# Fitting a nanobody to the helical face of a nucleotidyl transferase domain

This site asks a binder to handle two kinds of chemistry at once. Its helices interleave leucines and isoleucines with acidic, basic and amide side chains, so covering hydrophobic surface risks stripping water from polar groups that then need partners. The target is a bacterial polymerase nucleotidyl transferase domain-containing protein, possibly represented here by a single domain.

Target sequence: MATDSKGKSPHGYKDLPGDTQEIISALRQNLPRLKCDYHVGNIQVFGSFLRGGRESANDLDLLVEFVKTPSLLAFIALENHLSDLLGIKVDLVMKDALKPAIGERILKEAVSL

Starting nanobody: EVQLQASGGGLVQPGGSLRLSCAASGIILSLYIKSWYRQAPGKQREVVATIAVLGKTKYQDSVEGRFTISRDMAKNTVYLQMNSLKPEDTAVYFCNAGTGPAGGENYWGQGTQVTVSS

Modelled complex:
Amino acid sequence: MATDSKGKSPHGYKDLPGDTQEIISALRQNLPRLKCDYHVGNIQVFGSFLRGGRESANDLDLLVEFVKTPSLLAFIALENHLSDLLGIKVDLVMKDALKPAIGERILKEAVSL
Amino acid sequence: EVQLQASGGGLVQPGGSLRLSCAASGIILSLYIKSWYRQAPGKQREVVATIAVLGKTKYQDSVEGRFTISRDMAKNTVYLQMNSLKPEDTAVYFCNAGTGPAGGENYWGQGTQVTVSS
């Protein structure tokens, strides 16, 4: 069957924990500015916060793809910005930095914005 | 059009309490960092309290334990409960909704005056 967007998520948005839904909504609201200010292409949520929200994780794992590779300083600035916005420690992972085997497992569970 | 409507200021004696409210229209407040700032005469505007998307709060040291920031997402409103007020809390208080400390979206409410004096 055809999909209308990037990748198919293994989790339905409305089936996610409430705080996970809030995170996704906040990230979608801010995505145009993230694209403009940090050259973000896409963001996906993965890991234990995706599955169980705050009760399952103290950190938020985000997979990011850039249209223009950032400096280390810019990458750290983005990570800190997202942590401040969301009120949780963000662990930002570049999609391009994933090794193939690990990347495939992460992409199977990740939810795209 | 985005509007933040702050209210609840007034004149109160030392030790008293006030509750400030900031109702938003044109944005979904829960998706932003919500903040209260204050500015005393001749001083720079300073952040008093913040509440992030997931509800994490931060307070200026001088108000921690006395002030509580809270939100009602159904009413699209953020509050500041101010207890044990002191004369040094006298200022114009402003609510803010934004996306971060540097640049990006920032929306400001009109100020509401809080005066603590005998």

Every verdict on binding comes from a predicted interface score, and the structures are likewise computed, not measured.

At the start, the binder's CDR1 lays Leu31 on target Ser25 and Ala26, hydrogen-bonds Tyr32 to target Gln29, and rests Ile33 on target Leu85. In CDR2, Val53 and Leu54 pair their backbones with target Leu85 and Leu86, while Lys56 lies against target Gly87. CDR3 places Thr99 on target Asn30. Each variant is made from the working design, the best so far, and compared with it.

## Tyr32Leu/Gly100Thr

Tyr32 in CDR1 hydrogen-bonds to target Gln29, while Gly100 in CDR3 only grazes target His81. With leucine and threonine in their places, the variant is inferior by the score. Thr100 reaches target Arg33, but Leu32 makes just marginal contact with target Gln29 and Leu85. Losing the tyrosine may outweigh the new packing, although the two effects cannot be separated.

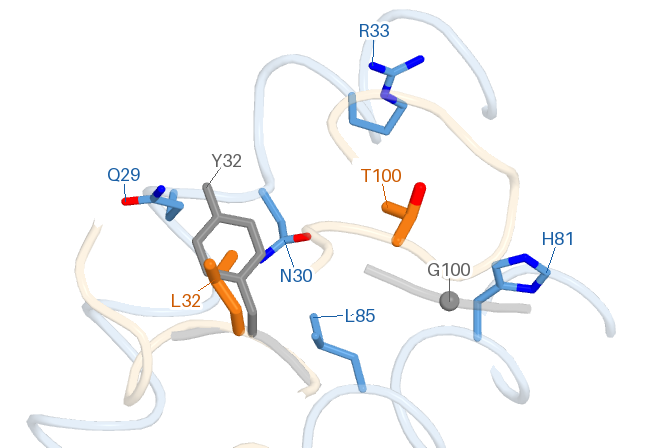
Tyr32Leu/Gly100Thr near target Gln29, Arg33, His81 and Leu85, with old side chains gray, new ones orange and target residues blue. Each close-up shows one of several predicted models, with close polar atoms joined by dashes; some don't hold up in repeat predictions, and the text doesn't count them.

## Leu54Phe/Glu105Asp

Leu54 in CDR2 sits among target Asp19, Ile23, Phe49, Arg54, Leu86 and Ile88, and Glu105 in CDR3 brushes target Gln29. Enlarging the first and shortening the second gives a far inferior score, and the binder cannot be placed with confidence. Crowding at position 54 is the likelier cause, given how enclosed the leucine is, but this pair does not isolate it.

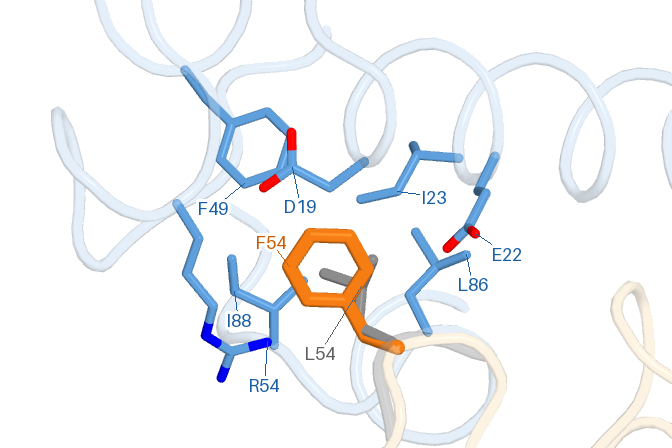
Leu54Phe among target Ile23, Phe49, Arg54, Leu86 and Ile88.

## Leu31His

Histidine replaces the CDR1 leucine that lies on target Ser25 and Ala26. The variant is superior by the score and becomes the working design. His31 keeps both contacts and adds target Gln29, while binder Ile33 now meets target Asp84. A flat, polar ring plausibly suits this partly polar stretch of helix better than a branched hydrocarbon does.

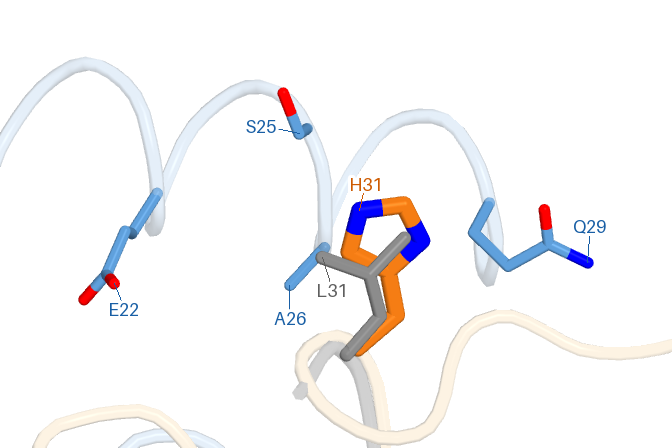
Leu31His beside target Glu22, Ser25, Ala26 and Gln29.

## Ala52Tyr/Thr99Leu

Ala52 in CDR2 skims the target from Asp84 to Gly87. Thr99 in CDR3 rests on target Asn30 and hydrogen-bonds through its backbone to target His81. With both enlarged, the variant is far inferior by the score and yields no reliable binding geometry. Tyrosine may not fit so near the paired backbones, though Leu99 could share the blame.

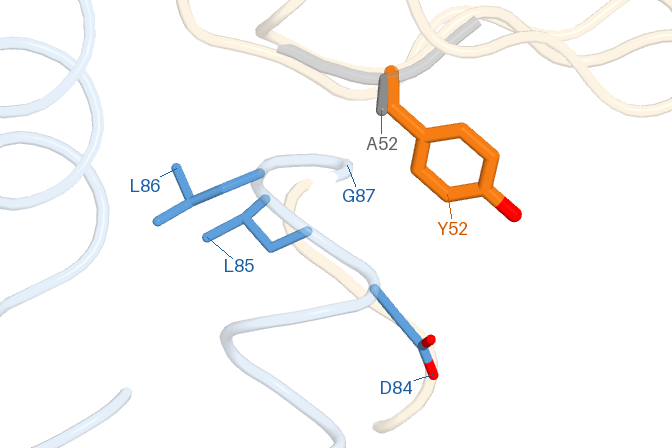
Ala52Tyr next to target Asp84, Leu85, Leu86 and Gly87.

## His31Gln

His31, which touches target Ser25, Ala26 and Gln29, becomes glutamine. By the score this is inferior, so histidine stays. Gln31 retains the latter two contacts but loses Ser25. Polarity alone seems insufficient here, and the rigid ring may span the helix surface better than a flexible amide.

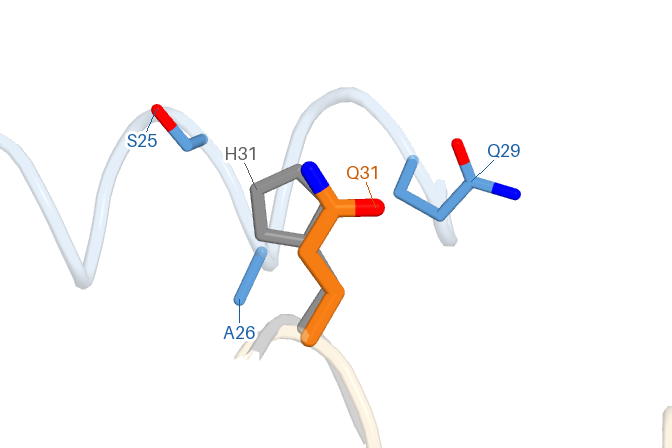
His31Gln against target Ser25, Ala26 and Gln29.

## Thr99Asn

Asparagine replaces Thr99, which contacts target Asn30 and makes a backbone hydrogen bond to target His81. The score is essentially unchanged, and the working design keeps threonine. Asn99 preserves both interactions and adds a hydrogen bond to Asn30, while binder Pro101 settles against His81. The extra bond may only repay the cost of taking two amides out of water.

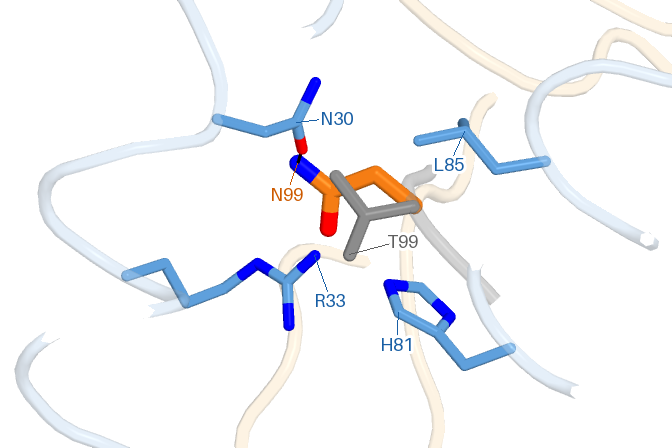
Thr99Asn with target Asn30, Arg33, His81 and Leu85.

## Val53Phe

Val53 in CDR2 fits against target Ala26, Leu85 and Leu86, its backbone bonded to that of Leu85. Phenylalanine here proves far inferior by the score. No dependable model of the complex emerges. The ring is probably too large for the space between the helices and may force the backbones apart.

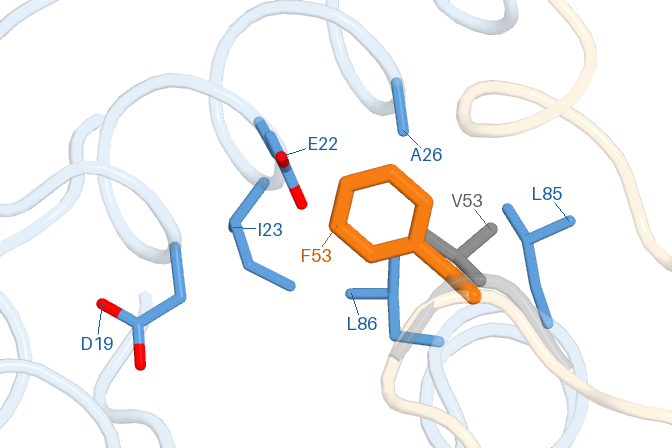
Val53Phe near target Glu22, Ile23, Ala26, Leu85 and Leu86.

## Gly100Leu

Gly100 in CDR3, which scarcely reaches target His81, receives a leucine side chain. The result is superior by the score and is carried forward. Leu100 nestles against target Leu34, Tyr38 and His81. Nearby, binder Pro101 also meets His81, and the backbone of binder Gly103 bonds to target Arg33, although Thr99 loses its backbone bond to His81. Covering a hydrophobic patch that glycine leaves open likely explains the gain.

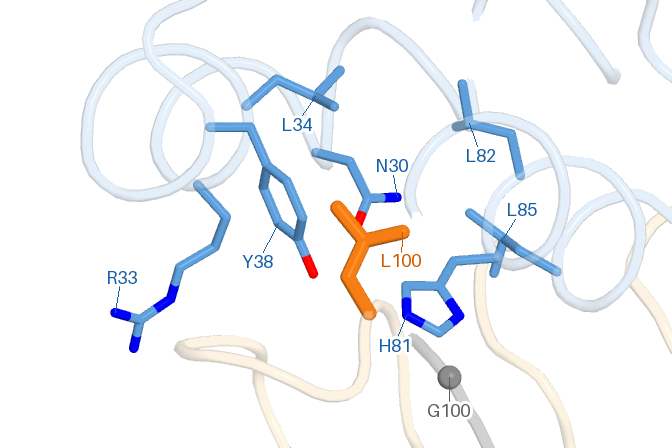
Gly100Leu facing target Leu34, Tyr38, His81 and Leu82.

## Tyr32Phe/Gly103Ala

Tyr32 both lies against and hydrogen-bonds to target Gln29, and Gly103 in CDR3 bonds through its backbone to target Arg33. Removing the hydroxyl from one and adding a methyl to the other leaves the score about level, and neither mutation is kept. Both hydrogen bonds disappear, but binder Glu105 forms a salt bridge with Arg33 and Leu100 reaches target Leu82. These gains may offset the losses, or the two bonds may be worth little.

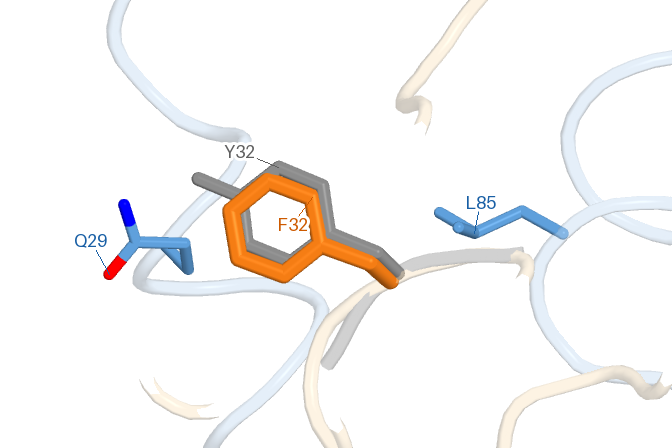
Tyr32Phe beside target Gln29 and Leu85.

## Leu100Asp

Aspartate puts a charge where Leu100 meets target Leu34, Tyr38 and His81. This variant is inferior by a wide margin in the score. Asp100 hydrogen-bonds to Tyr38 and still touches His81, but leaves Leu34. The binder also loses Tyr32's bond to target Gln29, Leu54's packing with target Leu86 and Pro101's contact with His81. One hydrogen bond probably cannot pay for burying a carboxylate in a largely nonpolar patch.

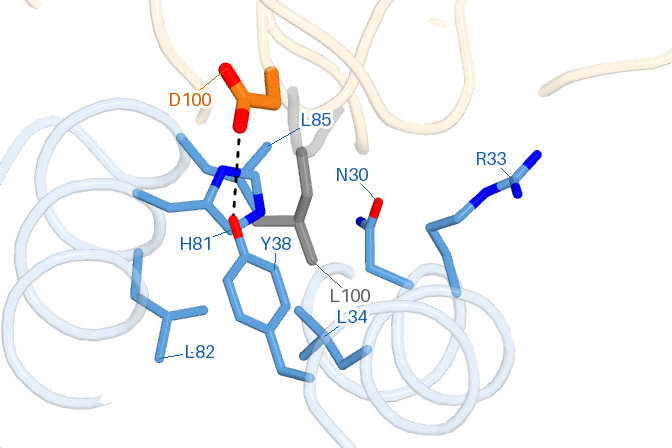
Leu100Asp among target Arg33, Leu34, Tyr38 and His81.

## Tyr32Ile

Isoleucine replaces Tyr32, the CDR1 residue that leans on target Gln29 and hydrogen-bonds to it. The score marks the variant as inferior. Ile32 only skims target Gln29 and Leu85. Binder His31 gains a backbone bond to target Asn30, and Glu105 touches target Arg33 as Gly103 loses its bond there. Since phenylalanine is tolerated, albeit in a double mutant, the aromatic ring may matter more than the hydroxyl.

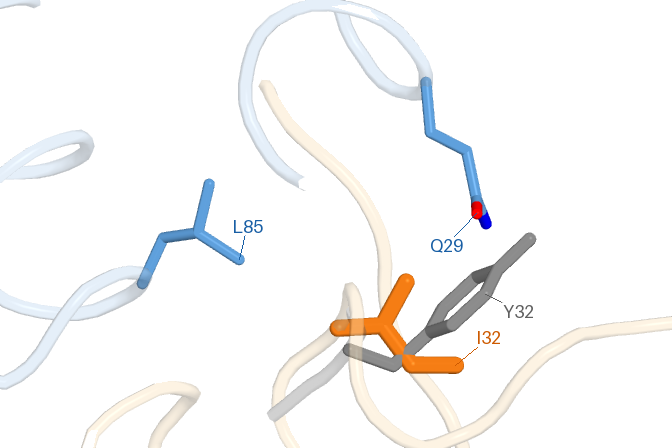
Tyr32Ile next to target Gln29 and Leu85.

## Leu100Ser

Leu100, in contact with target Leu34, Tyr38 and His81, becomes a small, neutral serine. The variant is inferior by the score. Ser100 keeps only a faint contact with His81, Pro101 withdraws from that residue, and Gly103 loses its bond to target Arg33. Serine presumably leaves the patch uncovered, while escaping the heavier penalty of aspartate's charge.

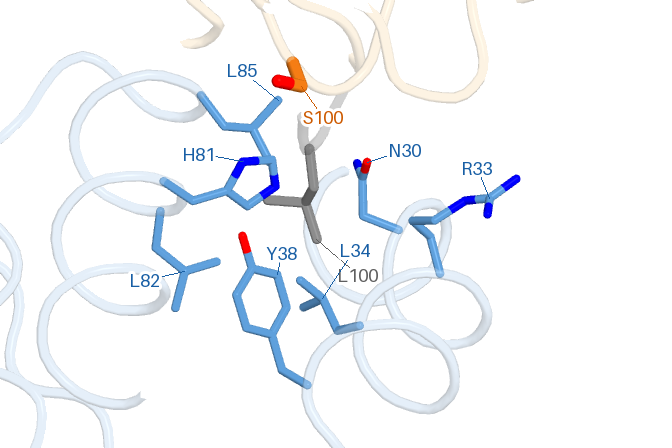
Leu100Ser opposite target Leu34, Tyr38 and His81.

## Lys56Arg

Lys56 in CDR2 lies against target Gly87, and arginine preserves its positive charge. The two score about equally, so lysine remains. Arg56 touches target Ile88 as well as Gly87, but a little more contact along this loop appears to add nothing appreciable.

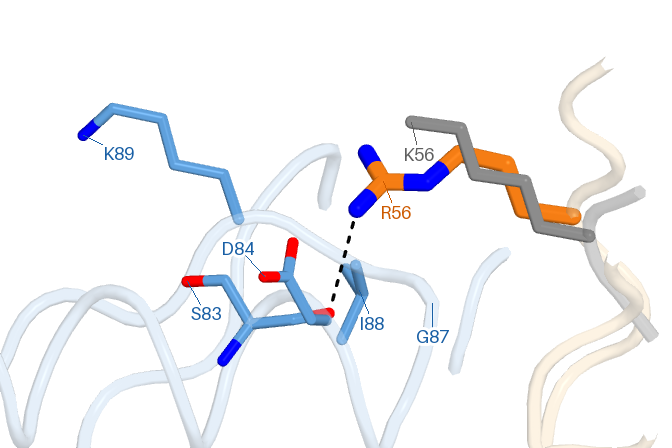
Lys56Arg near target Asp84, Gly87, Ile88 and Lys89.

## Leu54Arg/Gly104Gln

Binder Leu54 occupies the pocket that includes target Ile23, Phe49, Leu86 and Ile88, while Gly104 in CDR3 grazes target Arg33. Substituting arginine and glutamine makes the design far inferior by the score, with no trustworthy placement on the target. A positive charge in this mostly hydrophobic pocket, near the target's own Arg54, is the probable cause, though Gln104 may contribute.

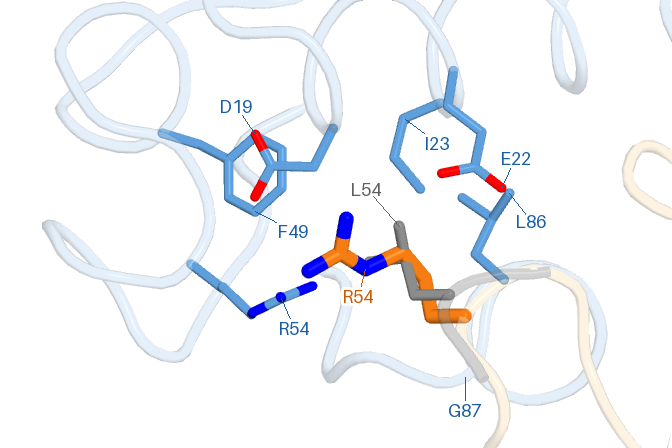
Binder Leu54Arg among target Asp19, Ile23, Phe49, Arg54 and Leu86.

## Leu54Phe

Phenylalanine is now the sole mutation, replacing the leucine that fills that same pocket and pairs its backbone with target Leu86. By the score, the variant is far inferior, and its binding geometry is uncertain. This mutation thus does the damage without Glu105Asp. Hydrophobicity is apparently not enough, and the pocket seems to select for leucine's size and shape.

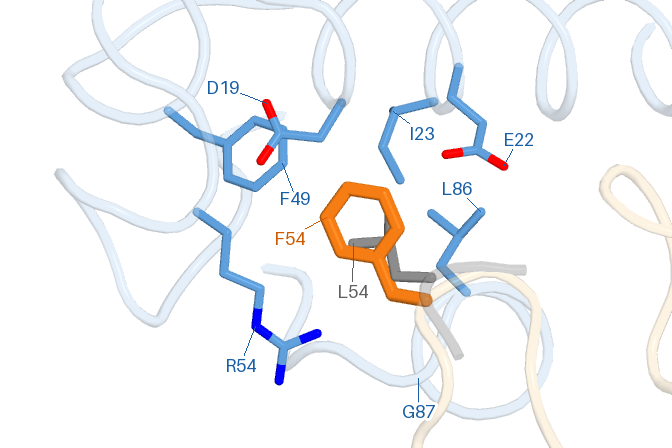
Leu54Phe with target Asp19, Ile23, Phe49, Arg54 and Leu86.

## Lys56Gln/Gly104Gln

Glutamine replaces both Lys56, which rests on target Gly87, and Gly104, which brushes target Arg33. The pair is inferior by the score. Each glutamine keeps its predecessor's contact, while Arg33 trades its bond to binder Gly103 for a salt bridge with binder Glu105. These contacts do not explain the decline; lost charge at 56 or lost flexibility at 104 might.

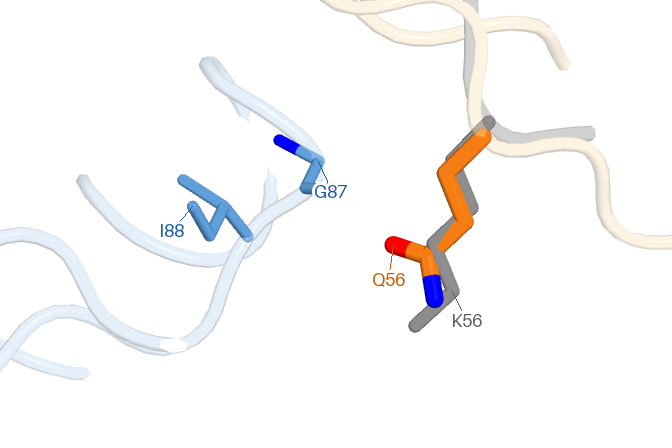
Lys56Gln beside target Gly87 and Ile88.

## Leu100Ile

Leu100, set against target Leu34, Tyr38 and His81, is exchanged for its isomer. The score hardly moves, and leucine is retained. Ile100 additionally reaches target Asn30, Leu82 and Leu85, and target Arg33 hydrogen-bonds to binder Thr99 instead of Gly103. Either aliphatic side chain seems to cover the patch adequately, so touching more residues need not improve predicted binding.

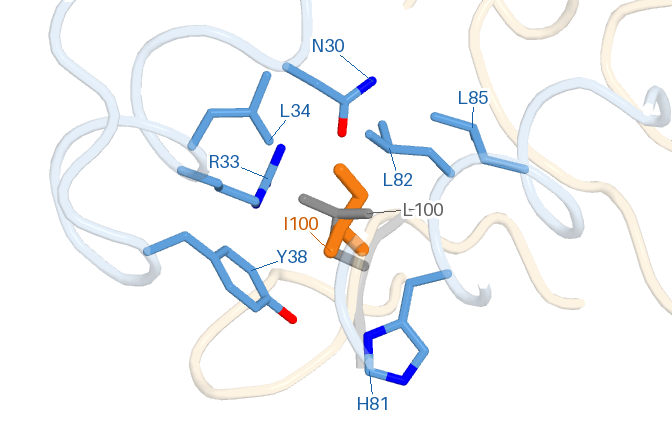
Leu100Ile among target Asn30, Leu34, Tyr38, His81, Leu82 and Leu85.

## Thr99Gly/Pro101Asp

These mutations flank binder Leu100, where Thr99 contacts target Asn30 and Pro101 contacts target His81. Together they are superior by the score, and both enter the working design. Asp101 forms a salt bridge with target Arg33, hydrogen-bonds to target Tyr38, and lies against Tyr38 and His81. Gly99 makes little contact, but Leu100 gains a backbone bond to Asn30 and packing with target Arg33 and Leu82. The carboxylate probably benefits from polar partners at the patch's rim, and glycine may let the loop settle closer, but neither mutation can be credited alone.

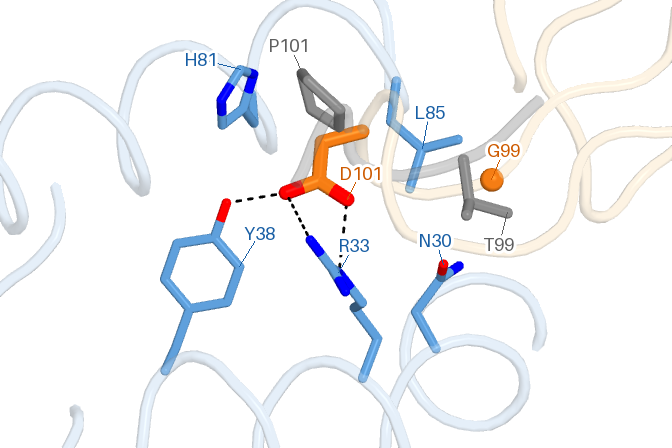
Thr99Gly/Pro101Asp with target Asn30, Arg33, Tyr38 and His81.

## Leu31His/Thr99Gly/Gly100Leu/Pro101Asp

The best design overall carries these four mutations. It is far superior to the starting nanobody by the score, and its interface is predicted with confidence.

Final nanobody: EVQLQASGGGLVQPGGSLRLSCAASGIILSHYIKSWYRQAPGKQREVVATIAVLGKTKYQDSVEGRFTISRDMAKNTVYLQMNSLKPEDTAVYFCNAGGLDAGGENYWGQGTQVTVSS

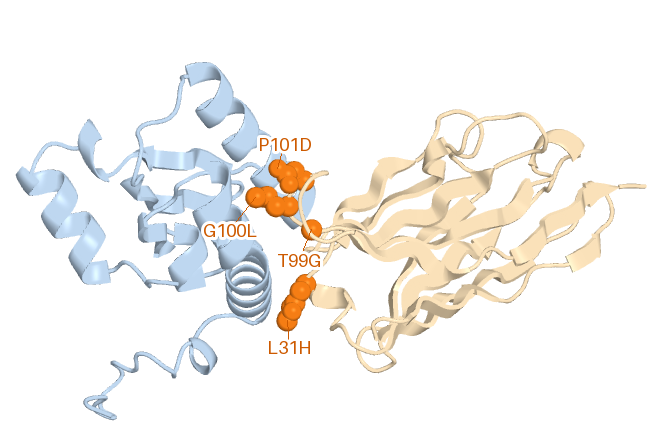
The whole final complex, with the target pale blue, the binder pale orange and the side chains that differ from the start as orange spheres.

## What this target wants from a binder

The predictions favor two aliphatic anchors with polar contacts around them. The first is CDR2's Val53 and Leu54, whose backbones pair with target Leu85 and Leu86. The second is leucine or isoleucine at CDR3 position 100, covering target Leu34, Tyr38 and His81. Beside it, binder Asp101 together with Gly99 is favored, placing an acid where target Arg33 and Tyr38 can meet it while the patch stays covered.

In CDR1, the predictions favor rings along the helix bearing target Gln29: histidine at 31 and tyrosine, or possibly phenylalanine, at 32. Lysine and arginine serve about equally at binder position 56. The final model also joins binder Lys58 to target Asp84 by a salt bridge, though no variant tests its value.

The choices to avoid in the binder are phenylalanine at 53 or 54, aspartate or serine at 100, isoleucine at 32 and glutamine in place of His31. Arginine at 54 and tyrosine at 52 also look unfavorable, on the weaker evidence of double mutants. Across this site, predicted binding appears to depend more on matching each side chain's size and polarity to its surroundings than on adding contacts.